Target, a phosphinothricin N-acetyltransferase from the Terrabacteria group: MLGYVHAEVYESLYSKAGFNILALAVLPQAQGQGIGKCLLQGLEDEAKRRGYKFIRLNSADHRLGAHAFYEKVGYTCDKVQKRFIRIF

Starting antibody Fv: VH: QVQLVQSGAEMKKPGSSVKVSCKASGGISKFQQIDWVRQAPGQGLEWMGGIIPFIDFTKYAEKFQGRLTITADRATNTAYMELSSLRFEDTAIYYCARRSVLIIDNHYDDYWGQGTLVTVSS VL: DIVMTQSPLSLPVTPGEPASISCRSNQSLDLFGGFGLLNWYLQRPGQSPQVLIYFAKNRFPGVPDRFSGSGSGTDFTLKISRVEAEDVGVYYCMQMPGIPLTFGPGTKVDIK

Modelled complex:
Amino acid sequence: MLGYVHAEVYESLYSKAGFNILALAVLPQAQGQGIGKCLLQGLEDEAKRRGYKFIRLNSADHRLGAHAFYEKVGYTCDKVQKRFIRIF
Amino acid sequence: QVQLVQSGAEMKKPGSSVKVSCKASGGISKFQQIDWVRQAPGQGLEWMGGIIPFIDFTKYAEKFQGRLTITADRATNTAYMELSSLRFEDTAIYYCARRSVLIIDNHYDDYWGQGTLVTVSS
Amino acid sequence: DIVMTQSPLSLPVTPGEPASISCRSNQSLDLFGGFGLLNWYLQRPGQSPQVLIYFAKNRFPGVPDRFSGSGSGTDFTLKISRVEAEDVGVYYCMQMPGIPLTFGPGTKVDIK
């Protein structure tokens, strides 16, 4: 798999629908060829087709390369959050 | 329903080339990777290469580099592979497969063509 | 290249009994928080491969619920809770994080 993007529909009672990106991966051998940007463009085109107004994601704070990539392609880091989990 | 229909069986001589087509029909996403996988008689599955047509990006397994060409025609939803300088050991069934690279809410496509037998003999 | 192995290579079964197939890789197949990028395929005699399980644990639509996948990292398992006659064929795992894409050697499931 040369690269992929995995997203889910992101809905709440208080906002319009958008996408949440669960994963974006591009193989090292394919990096620097714009594949990540093209995959995101594909997701953005689908968001527009659905009338969605945003795409959002979380990225771990140590993933500085990913942060730089998202900023370069036009995403804004607007806040930092803690993740809590309970397993049953 | 998605169907992948491949071109018919080929009888080839050593040193020649073969071109195999794979046409997709049905409700097909443009956001797919198309792979070519071969299976020699009695053997397992061997990936040869793949293409992501909407970004025009192609990758080959190293052993096929230089004699394998993979292309796609998005207007006809058809992918092609061409293998040159055929040898006896290239006798195999050649499969195309399409897999999603844009996945929304676990809508994952993974479909295979019926296979194309290529026989290399003198 | 990511090397895939399978165990057993041959699995004679009696209909109605469970079956389990192991797949191992020499490198982690996880990306982004533990997702296994590994698929399971069945090739019935004279047919093309068909996907059973994608991303280690997700059953493809139309695949009977007697098939299940589990595992992460380098170790993955396909289970058939009650084998049926139509389940005969060769089962392959395939890793997706690497180039080239590589398959396990296959596990031939036969009725004994």
């Amino acid at each position: 798999m040369l690269g992929y993007v995995h997203a889910e529909v992101y809905e709440s009672l208080y906002s319009k629908a958008g996408f949440n990106i669960l994963a974006l991966a591009v193989l090292p051998q394919a990096q620097g060829q714009g594949i990540g940007k093209c995959l995101l463009q594909g997701l953005e085109d689908e968001a527009k087709r659905r009338g969605y107004k945003f795409i959002r994601l979380n990225s771990a704070d140590h993933r500085l390369g990913a942060h730089a990539f998202y900023e370069k392609v036009g995403y804004t880091c607007d806040k930092v959050q803690k993740r809590f989990i309970r397993i049953f | 329903q998605v169907q992948l229909v491949q071109s018919g069986a080929e009888m080839k001589k050593p040193g020649s080339s073969v071109k195999v087509s794979c046409k997709a029909s049905g409700g097909i996403s443009k956001f797919q990777q198309i792979d070519w996988v071969r299976q020699a008689p009695g053997q397992g599955l061997e990936w040869m290469g793949g293409i992501i047509p909407f970004i025009d990006f192609t990758k080959y397994a190293e052993k096929f580099q230089g004699r394998l060409t993979i292309t796609a025609d998005r207007a006809t939803n058809t992918a092609y592979m061409e293998l040159s300088s055929l040898r006896f050991e290239d006798t195999a069934i050649y499969y195309c497969a399409r897999r999603s690279v844009l996945i929304i809410d676990n809508h994952y496509d993974d479909y295979w063509g019926q296979g194309t037998l290529v026989t290399v003999s003198s | 290249d990511i090397v895939m192995t399978q165990s057993p290579l041959s699995l004679p079964v009696t209909p109605g009994e469970p079956a389990s197939i192991s797949c191992r890789s020499n490198q982690s197949l996880d990306l982004f928080g533990g997702f296994g990028l590994l698929n399971w395929y069945l090739q019935r005699p004279g047919q093309s491969p068909q996907v059973l399980i994608y991303f280690a644990k997700n059953r493809f639509p139309g695949v009977p619920d007697r098939f299940s996948g589990s595992g992460s990292g380098t170790d993955f398992t396909l289970k058939i809770s009650r084998v049926e006659a139509e389940d005969v064929g060769v089962y392959y795992c395939m890793q997706m994080p690497g180039i080239p894409l590589t398959f396990g050697p296959g596990t031939k499931v036969d009725i004994k």

The site on the target comprised a strand running from G3 to V9, helical residues from I35 to R50, and nearby strand and loop residues, including M1, L2, F19 and L24 to A30. In the starting model, CDR-H3 paired with the first strand through backbone hydrogen bonds, CDR-H1 and CDR-H2 met the helix, and VL lay near M1 and L27. Antibody residues are marked VH or VL and numbered sequentially along each chain. All structures and changes in binding were computed, and none was checked by measurement.

## Step 1: VH V101F + VL P97Y

VH V101 packed on target Y4 and L39 and shared a backbone hydrogen bond with V5, while VL P97 grazed target L27. The variant was predicted to be a far worse binder and was set aside. No reliable pose emerged. Either new aromatic ring may have been too bulky for its position.

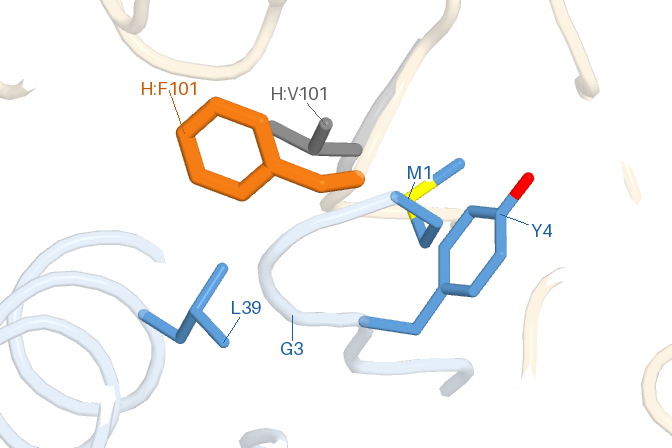
VH V101F is shown with target M1, G3, Y4 and L39, with the old side chain gray, the new one orange and target residues blue. These views use one predicted model apiece and draw its polar contacts as dashes; the text follows the consensus of the predictions, so the two can differ.

## Step 2: VH K59F + VL G98Q

VH K59 rested on target L2, and VL G98 only brushed target M1. In short, predicted binding was far worse, and the starting design was retained. The antibody could not be placed with confidence, so there were no contacts from which to apportion blame.

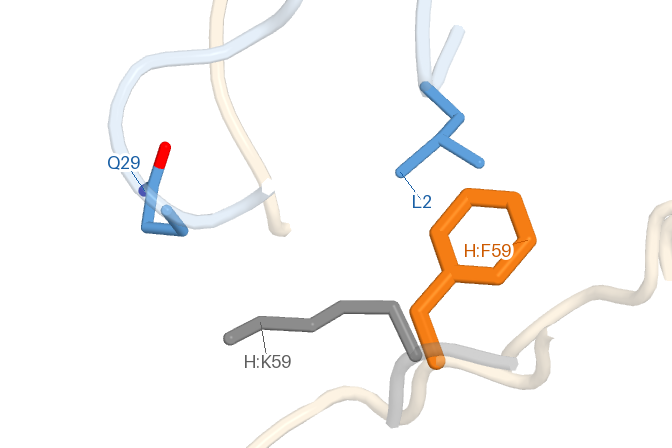
VH K59F is shown with target L2 and Q29.

## Step 3: VH V101I + VH D105K + VL L101Y

VH V101 lay against target Y4 and L39, VH D105 hydrogen-bonded to the backbone of target A7 and V9, and VL L101 skimmed target M1. With these mutations, recognition was predicted to deteriorate, and they were dropped. The pose was again uncertain. Reversing the charge at VH 105 was one possible cause among the three.

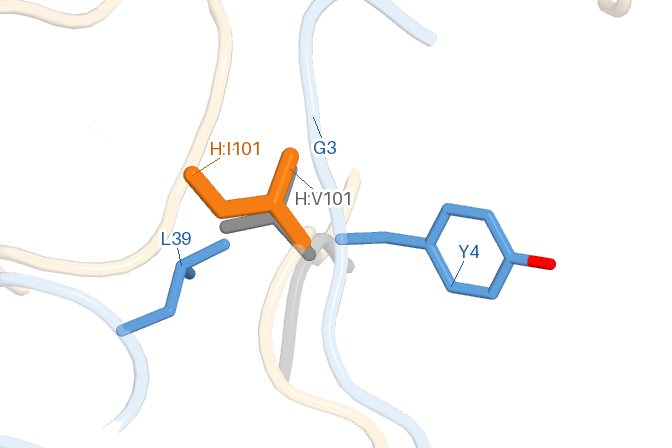
VH V101I is shown with target G3, Y4 and L39.

## Step 4: VH V101L + VH L102I

Beside VH V101 and its contacts with target Y4 and L39, VH L102 packed on target V5 and L43. The model indicated a better binder, which became the best design so far.

VH L101 now reached target M1 in place of Y4, keeping L39 and the backbone bond to V5. VH I102 covered target V5 and G42. Elsewhere, VH F31 gained target C38 and VL I99 gained target Q29. Together, the reshaped aliphatic side chains probably fitted the hydrophobic surface between strand and helix more closely.

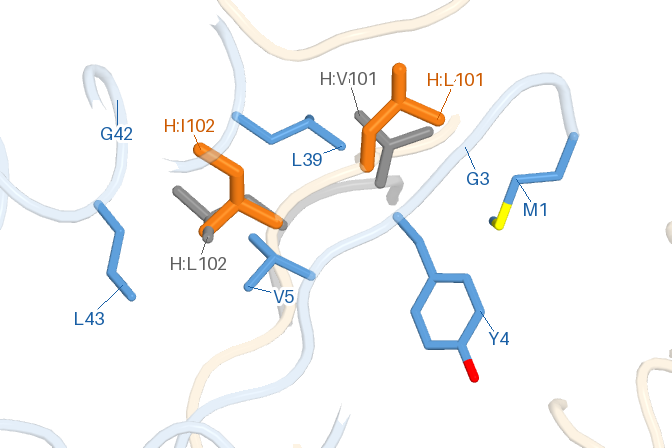
VH V101L + VH L102I is shown with target M1, G3, Y4, V5, L39, G42 and L43.

## Step 5: VH I102L + VL F32G + VL G36T

VH I102 contacted target V5 and G42, VL F32 lay on target A25 and L27, and VL G36 had no lasting contact. In a word, the prediction was worse, so the step 4 design stayed.

VH L102 added target L43, but neither new VL residue held the target. VH I104 lost target R50, and VH D105 lost its bond to target H6. New contacts from VH N106 to target H6, and from VL F35 to target H6 and L22, apparently did not compensate.

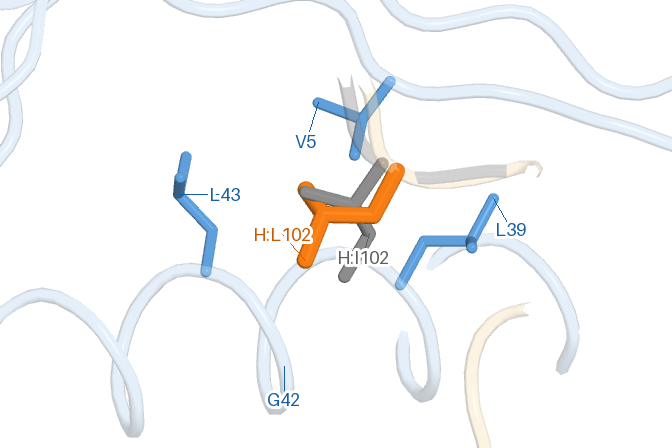
VH I102L is shown with target V5, L39, G42 and L43.

## Step 6: VH F31I + VL G98Q

VH F31 covered target C38, L39 and G42, whereas VL G98 by then made no persistent contact. Recognition was predicted to improve, and both mutations were carried forward.

VH I31 kept target C38 and G42, VL Q98 lightly touched target L27 and Q29, and VH I102 gained target L43. The smaller residue may have let the helix settle closer, although neither mutation was tested alone. Glutamine at VL 98 was evidently acceptable here, casting suspicion on VH K59F in step 2.

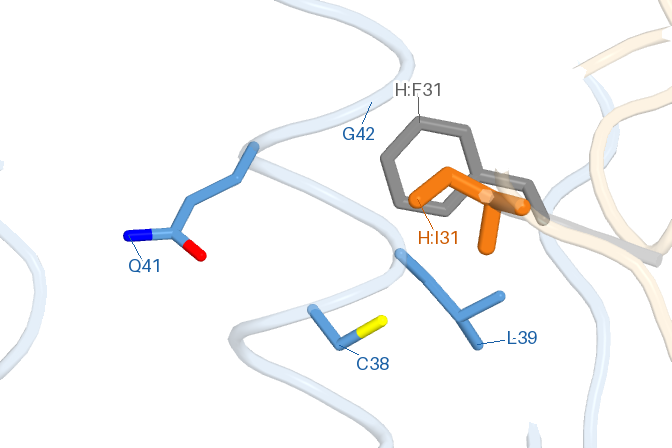
VH F31I is shown with target C38, L39, Q41 and G42.

## Step 7: VH I52S + VH I103P

VH I52 packed on target L2 and I35. VH I103 lay on target H6 and formed backbone hydrogen bonds with V5 and A7. The variant was computed to be a far worse binder and was discarded. It had no dependable pose. Proline lacks an amide hydrogen and probably disrupted strand pairing, while serine removed hydrophobic surface.

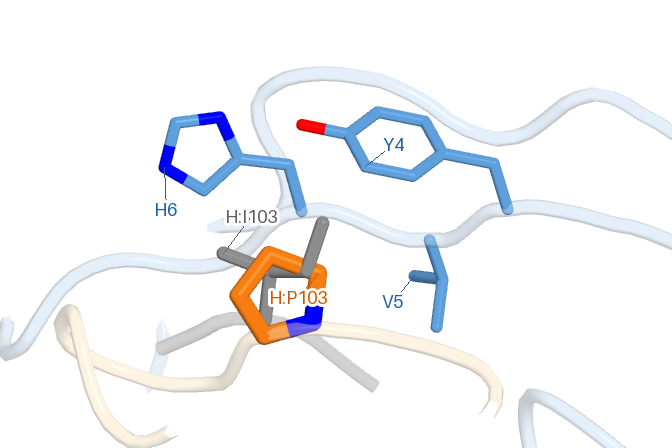
VH I103P is shown with target Y4, V5 and H6.

## Step 8: VH I102V + VH D105S + VL F55W

VH I102 contacted target V5, G42 and L43, VH D105 bonded to target H6, A7 and V9, and VL F55 grazed target M1. The predicted effect could be summed up as neutral, and the step 6 design stayed.

VH V102 preserved its packing, and VH S105 kept the backbone-mediated bonds to target H6 and A7 but lost V9. VL W55 and VH I103 both picked up target Y4. Gains and losses may have cancelled.

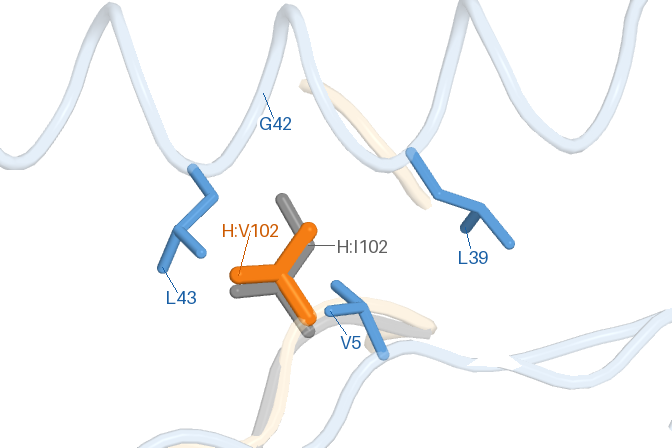
VH I102V is shown with target V5, L39, G42 and L43.

## Step 9: VH L101F + VH I102L + VH I104P

VH L101 packed on target M1 and L39, VH I102 on target V5, G42 and L43, and VH I104 on target F19, L43 and R50. Recognition was predicted to deteriorate sharply, and nothing was kept. As in step 1, a variant with phenylalanine at VH 101 gave no convincing pose, though proline could equally have distorted the paired strand.

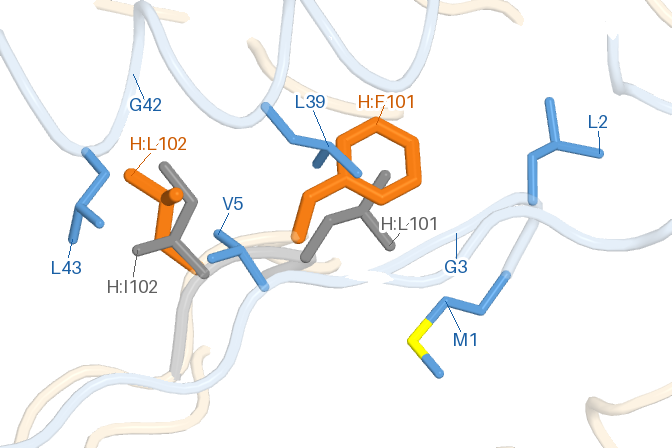
VH L101F + VH I102L is shown with target M1, L2, G3, V5, L39, G42 and L43.

## Step 10: VH I104S + VL F35Y

VH I104 sat among target F19, L43 and R50, and VL F35 just reached target Y4. The model pointed to a far worse binder, which was rejected.

VH S104 kept target F19 and hydrogen-bonded to R50 but lost L43, while VL Y35 brushed target H6. VH D105 gained a salt bridge to target R50 yet lost its backbone bonds to H6 and A7, and VH I31 left target C38. The new polar contacts seemed a poor exchange for hydrophobic packing and strand pairing.

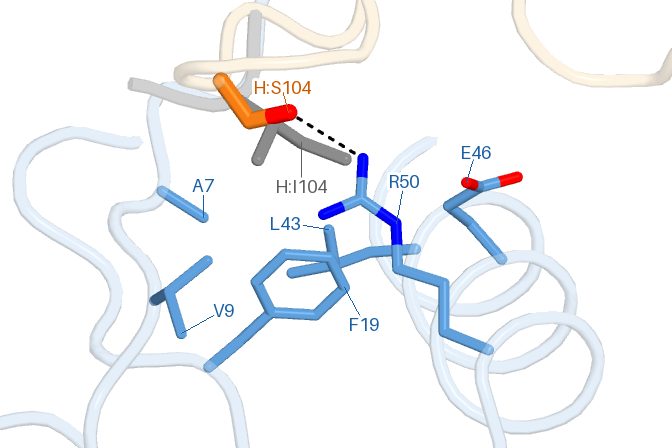
VH I104S is shown with target A7, V9, F19, L43, E46 and R50.

## Step 11: VH I102V + VL P97T

VH I102 packed on target V5, G42 and L43, and VL P97 skimmed target L27. In a word, the prediction was neutral, and the step 6 design remained. Both replacements reproduced the old contacts. Together with step 8, this suggested that valine could stand in for isoleucine at VH 102.

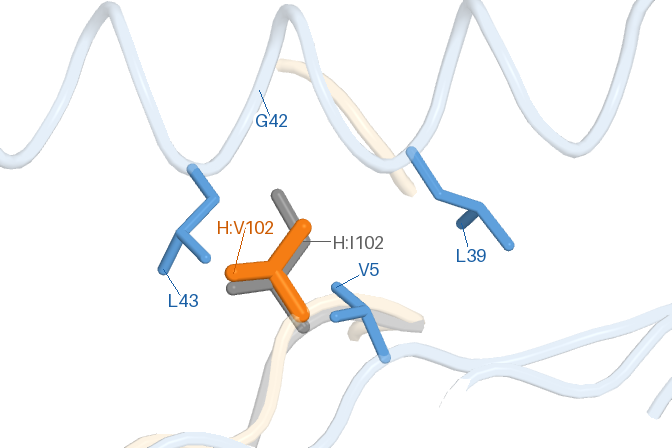
VH I102V is shown with target V5, L39, G42 and L43.

## Step 12: VH Q33L + VH I55F + VL M96V

VH Q33 packed on target M1 and L2 and hydrogen-bonded to the L2 backbone. VH I55 lay on target I35 and C38, and VL M96 on target M1. Recognition was predicted to decline steeply, and the mutations were abandoned.

VH L33 lost steady contact, and VH F55 kept only target C38. VH I52, F57 and K59 lost target I35, A30 and Q29, respectively. VL V96 added a backbone bond to target M1, but this probably could not offset the loosening of CDR-H1 and CDR-H2.

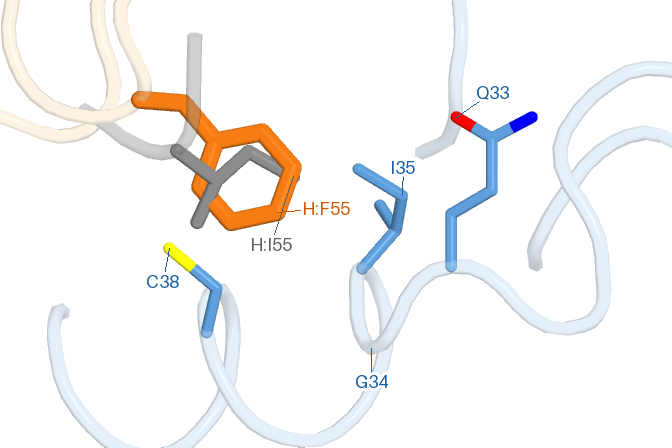
VH I55F is shown with target Q33, G34, I35 and C38.

## Step 13: VH S100I + VH L101R + VL L31N

VH S100 grazed target M1, VH L101 packed on target M1 and L39, and VL L31 brushed target L27. The variant was expected to be a far worse binder and was not kept. No trustworthy pose was found. Placing a charged arginine against hydrophobic residues was a plausible cause, though it was not isolated.

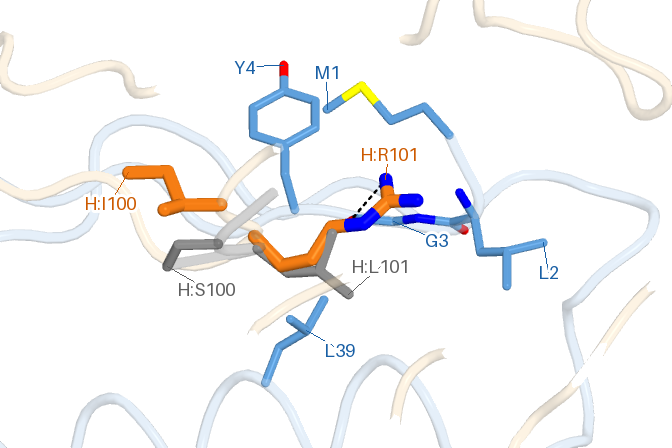
VH L101R + VH S100I is shown with target M1, L2, G3, Y4 and L39.

## Step 14: VH F57V + VL L31F + VL F32D

VH F57 spread over target L2, A30, Q33 and I35. VL L31 and F32 made only glancing contact with target L27 and Y4, respectively. In short, predicted binding was better, and this became the best design so far.

VH V57 touched only target Q33, but VH K59 gained packing on target L2 and A30 and a hydrogen bond to Q33, perhaps using the vacated space. VL F31 lay along target A25 to P28, and VL D32 formed a salt bridge with target R63. Any of these gains could have contributed.

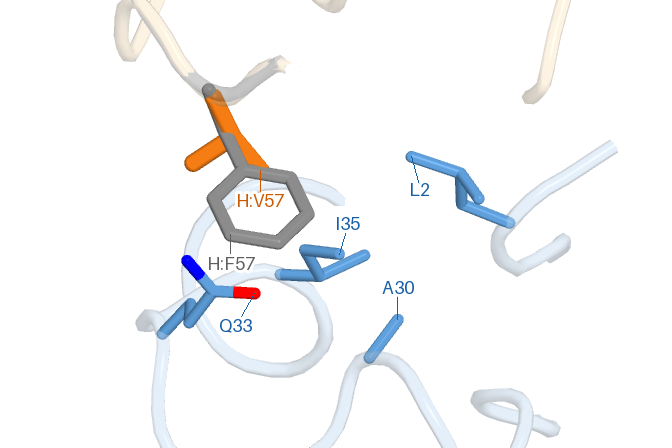
VH F57V is shown with target L2, A30, Q33 and I35.

## Step 15: VH L101V + VL P97V

VH L101 bridged target M1 and L39, while VL P97 grazed target L27. Recognition was predicted to deteriorate greatly, and the step 14 design stayed.

VH V101 kept target L39 and the bond to V5 but lost M1, and VL V97 brushed target L27 and P28. VH I31, I52 and Y108 lost target C38, I35 and M1, respectively. Read alongside step 4, this suggested that leucine's extra reach mattered.

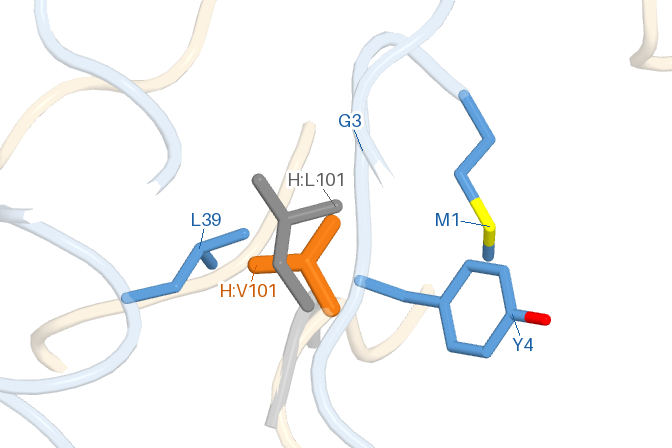
VH L101V is shown with target M1, G3, Y4 and L39.

## Step 16: VH V57T + VH K59L + VH L101M

VH V57 touched target Q33. VH K59 packed on target L2 and A30 and hydrogen-bonded to Q33 and the Q29 backbone. VH L101 contacted target M1 and L39. The model indicated a far worse binder, which was set aside.

VH T57 hydrogen-bonded to target Q33, but VH L59 retained only target L2. VH M101 exchanged target M1 for G3, and VL I99 lost target Q29. Losing the lysine's hydrogen bonds, the packing on M1, or both probably explained the decline.

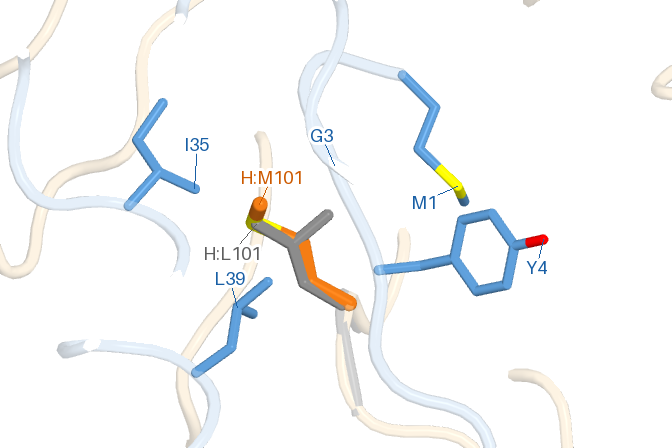
VH L101M is shown with target M1, G3, Y4, I35 and L39.

## Step 17: VL G33N + VL F35T + VL L101F

VL G33 skimmed target Y4 and A23, VL F35 had no stable contact, and VL L101 just reached target M1. In a word, the prediction was better, and all three mutations were kept.

VL F101 packed on target M1, L2 and L27, while VL N33 and T35 held no lasting contact. VL F31 lost target V26, VL I99 lost target L27, and the salt bridge from VL D32 disappeared. Filling the hydrophobic patch with a ring was the likeliest benefit, although effects on CDR-L1 shape could not be excluded.

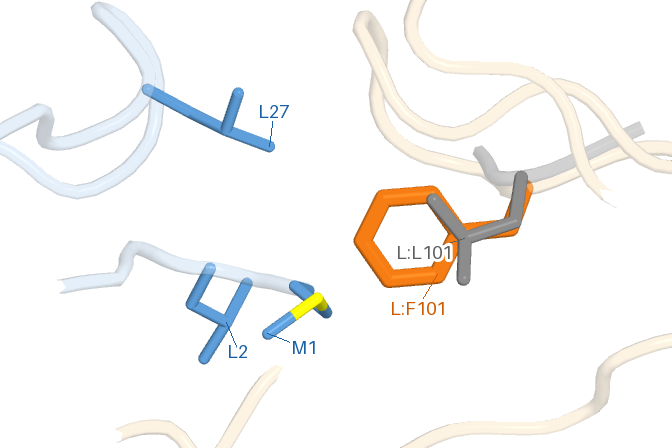
VL L101F is shown with target M1, L2 and L27.

## What the predictions favored

The step 17 design was the best overall, with a confidently modelled interface and far better predicted binding than the start. It carried VH F31I + F57V + V101L + L102I and VL L31F + F32D + G33N + F35T + G98Q + L101F.

Final sequence: VH: QVQLVQSGAEMKKPGSSVKVSCKASGGISKIQQIDWVRQAPGQGLEWMGGIIPFIDVTKYAEKFQGRLTITADRATNTAYMELSSLRFEDTAIYYCARRSLIIIDNHYDDYWGQGTLVTVSS VL: DIVMTQSPLSLPVTPGEPASISCRSNQSLDFDNGTGLLNWYLQRPGQSPQVLIYFAKNRFPGVPDRFSGSGSGTDFTLKISRVEAEDVGVYYCMQMPQIPFTFGPGTKVDIK

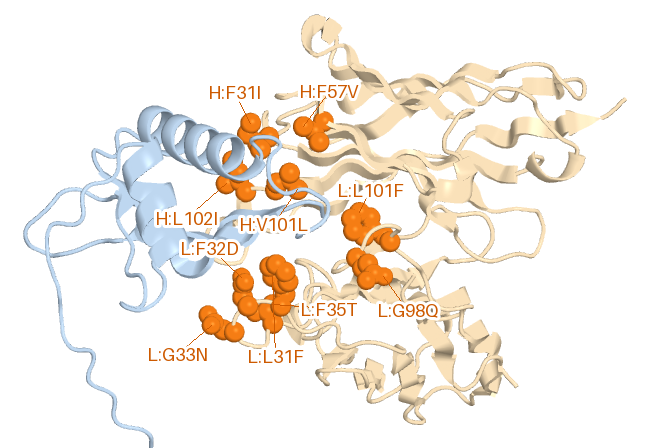
The final complex is shown with the target pale blue, the binder pale orange and side chains differing from the start as orange spheres.

Because mutations came in groups, preferences at single positions remained inferences. The predictions favored a CDR-H3 backbone paired with target V5 to A7 and supported by aliphatic side chains: leucine at VH 101 for target M1 and L39, isoleucine or valine at VH 102 for target V5, G42 and L43, and isoleucine at VH 104 for target F19 and L43. Isoleucines at VH 31, 52 and 55 suited the helix face around target I35 and C38.

Polar side chains were favored where they supplied hydrogen bonds, as VH Q33 did to target L2 and VH K59 did to target Q29 and Q33. Phenylalanines at VL 31 and 101 suited the hydrophobic surfaces at target A25 and at target M1, L2 and L27, respectively.

The predictions argued against proline in the paired strand, aromatic or charged residues at VH 101, serine in place of the isoleucines at VH 52 and 104, and hydrophobic replacements for VH Q33 and K59.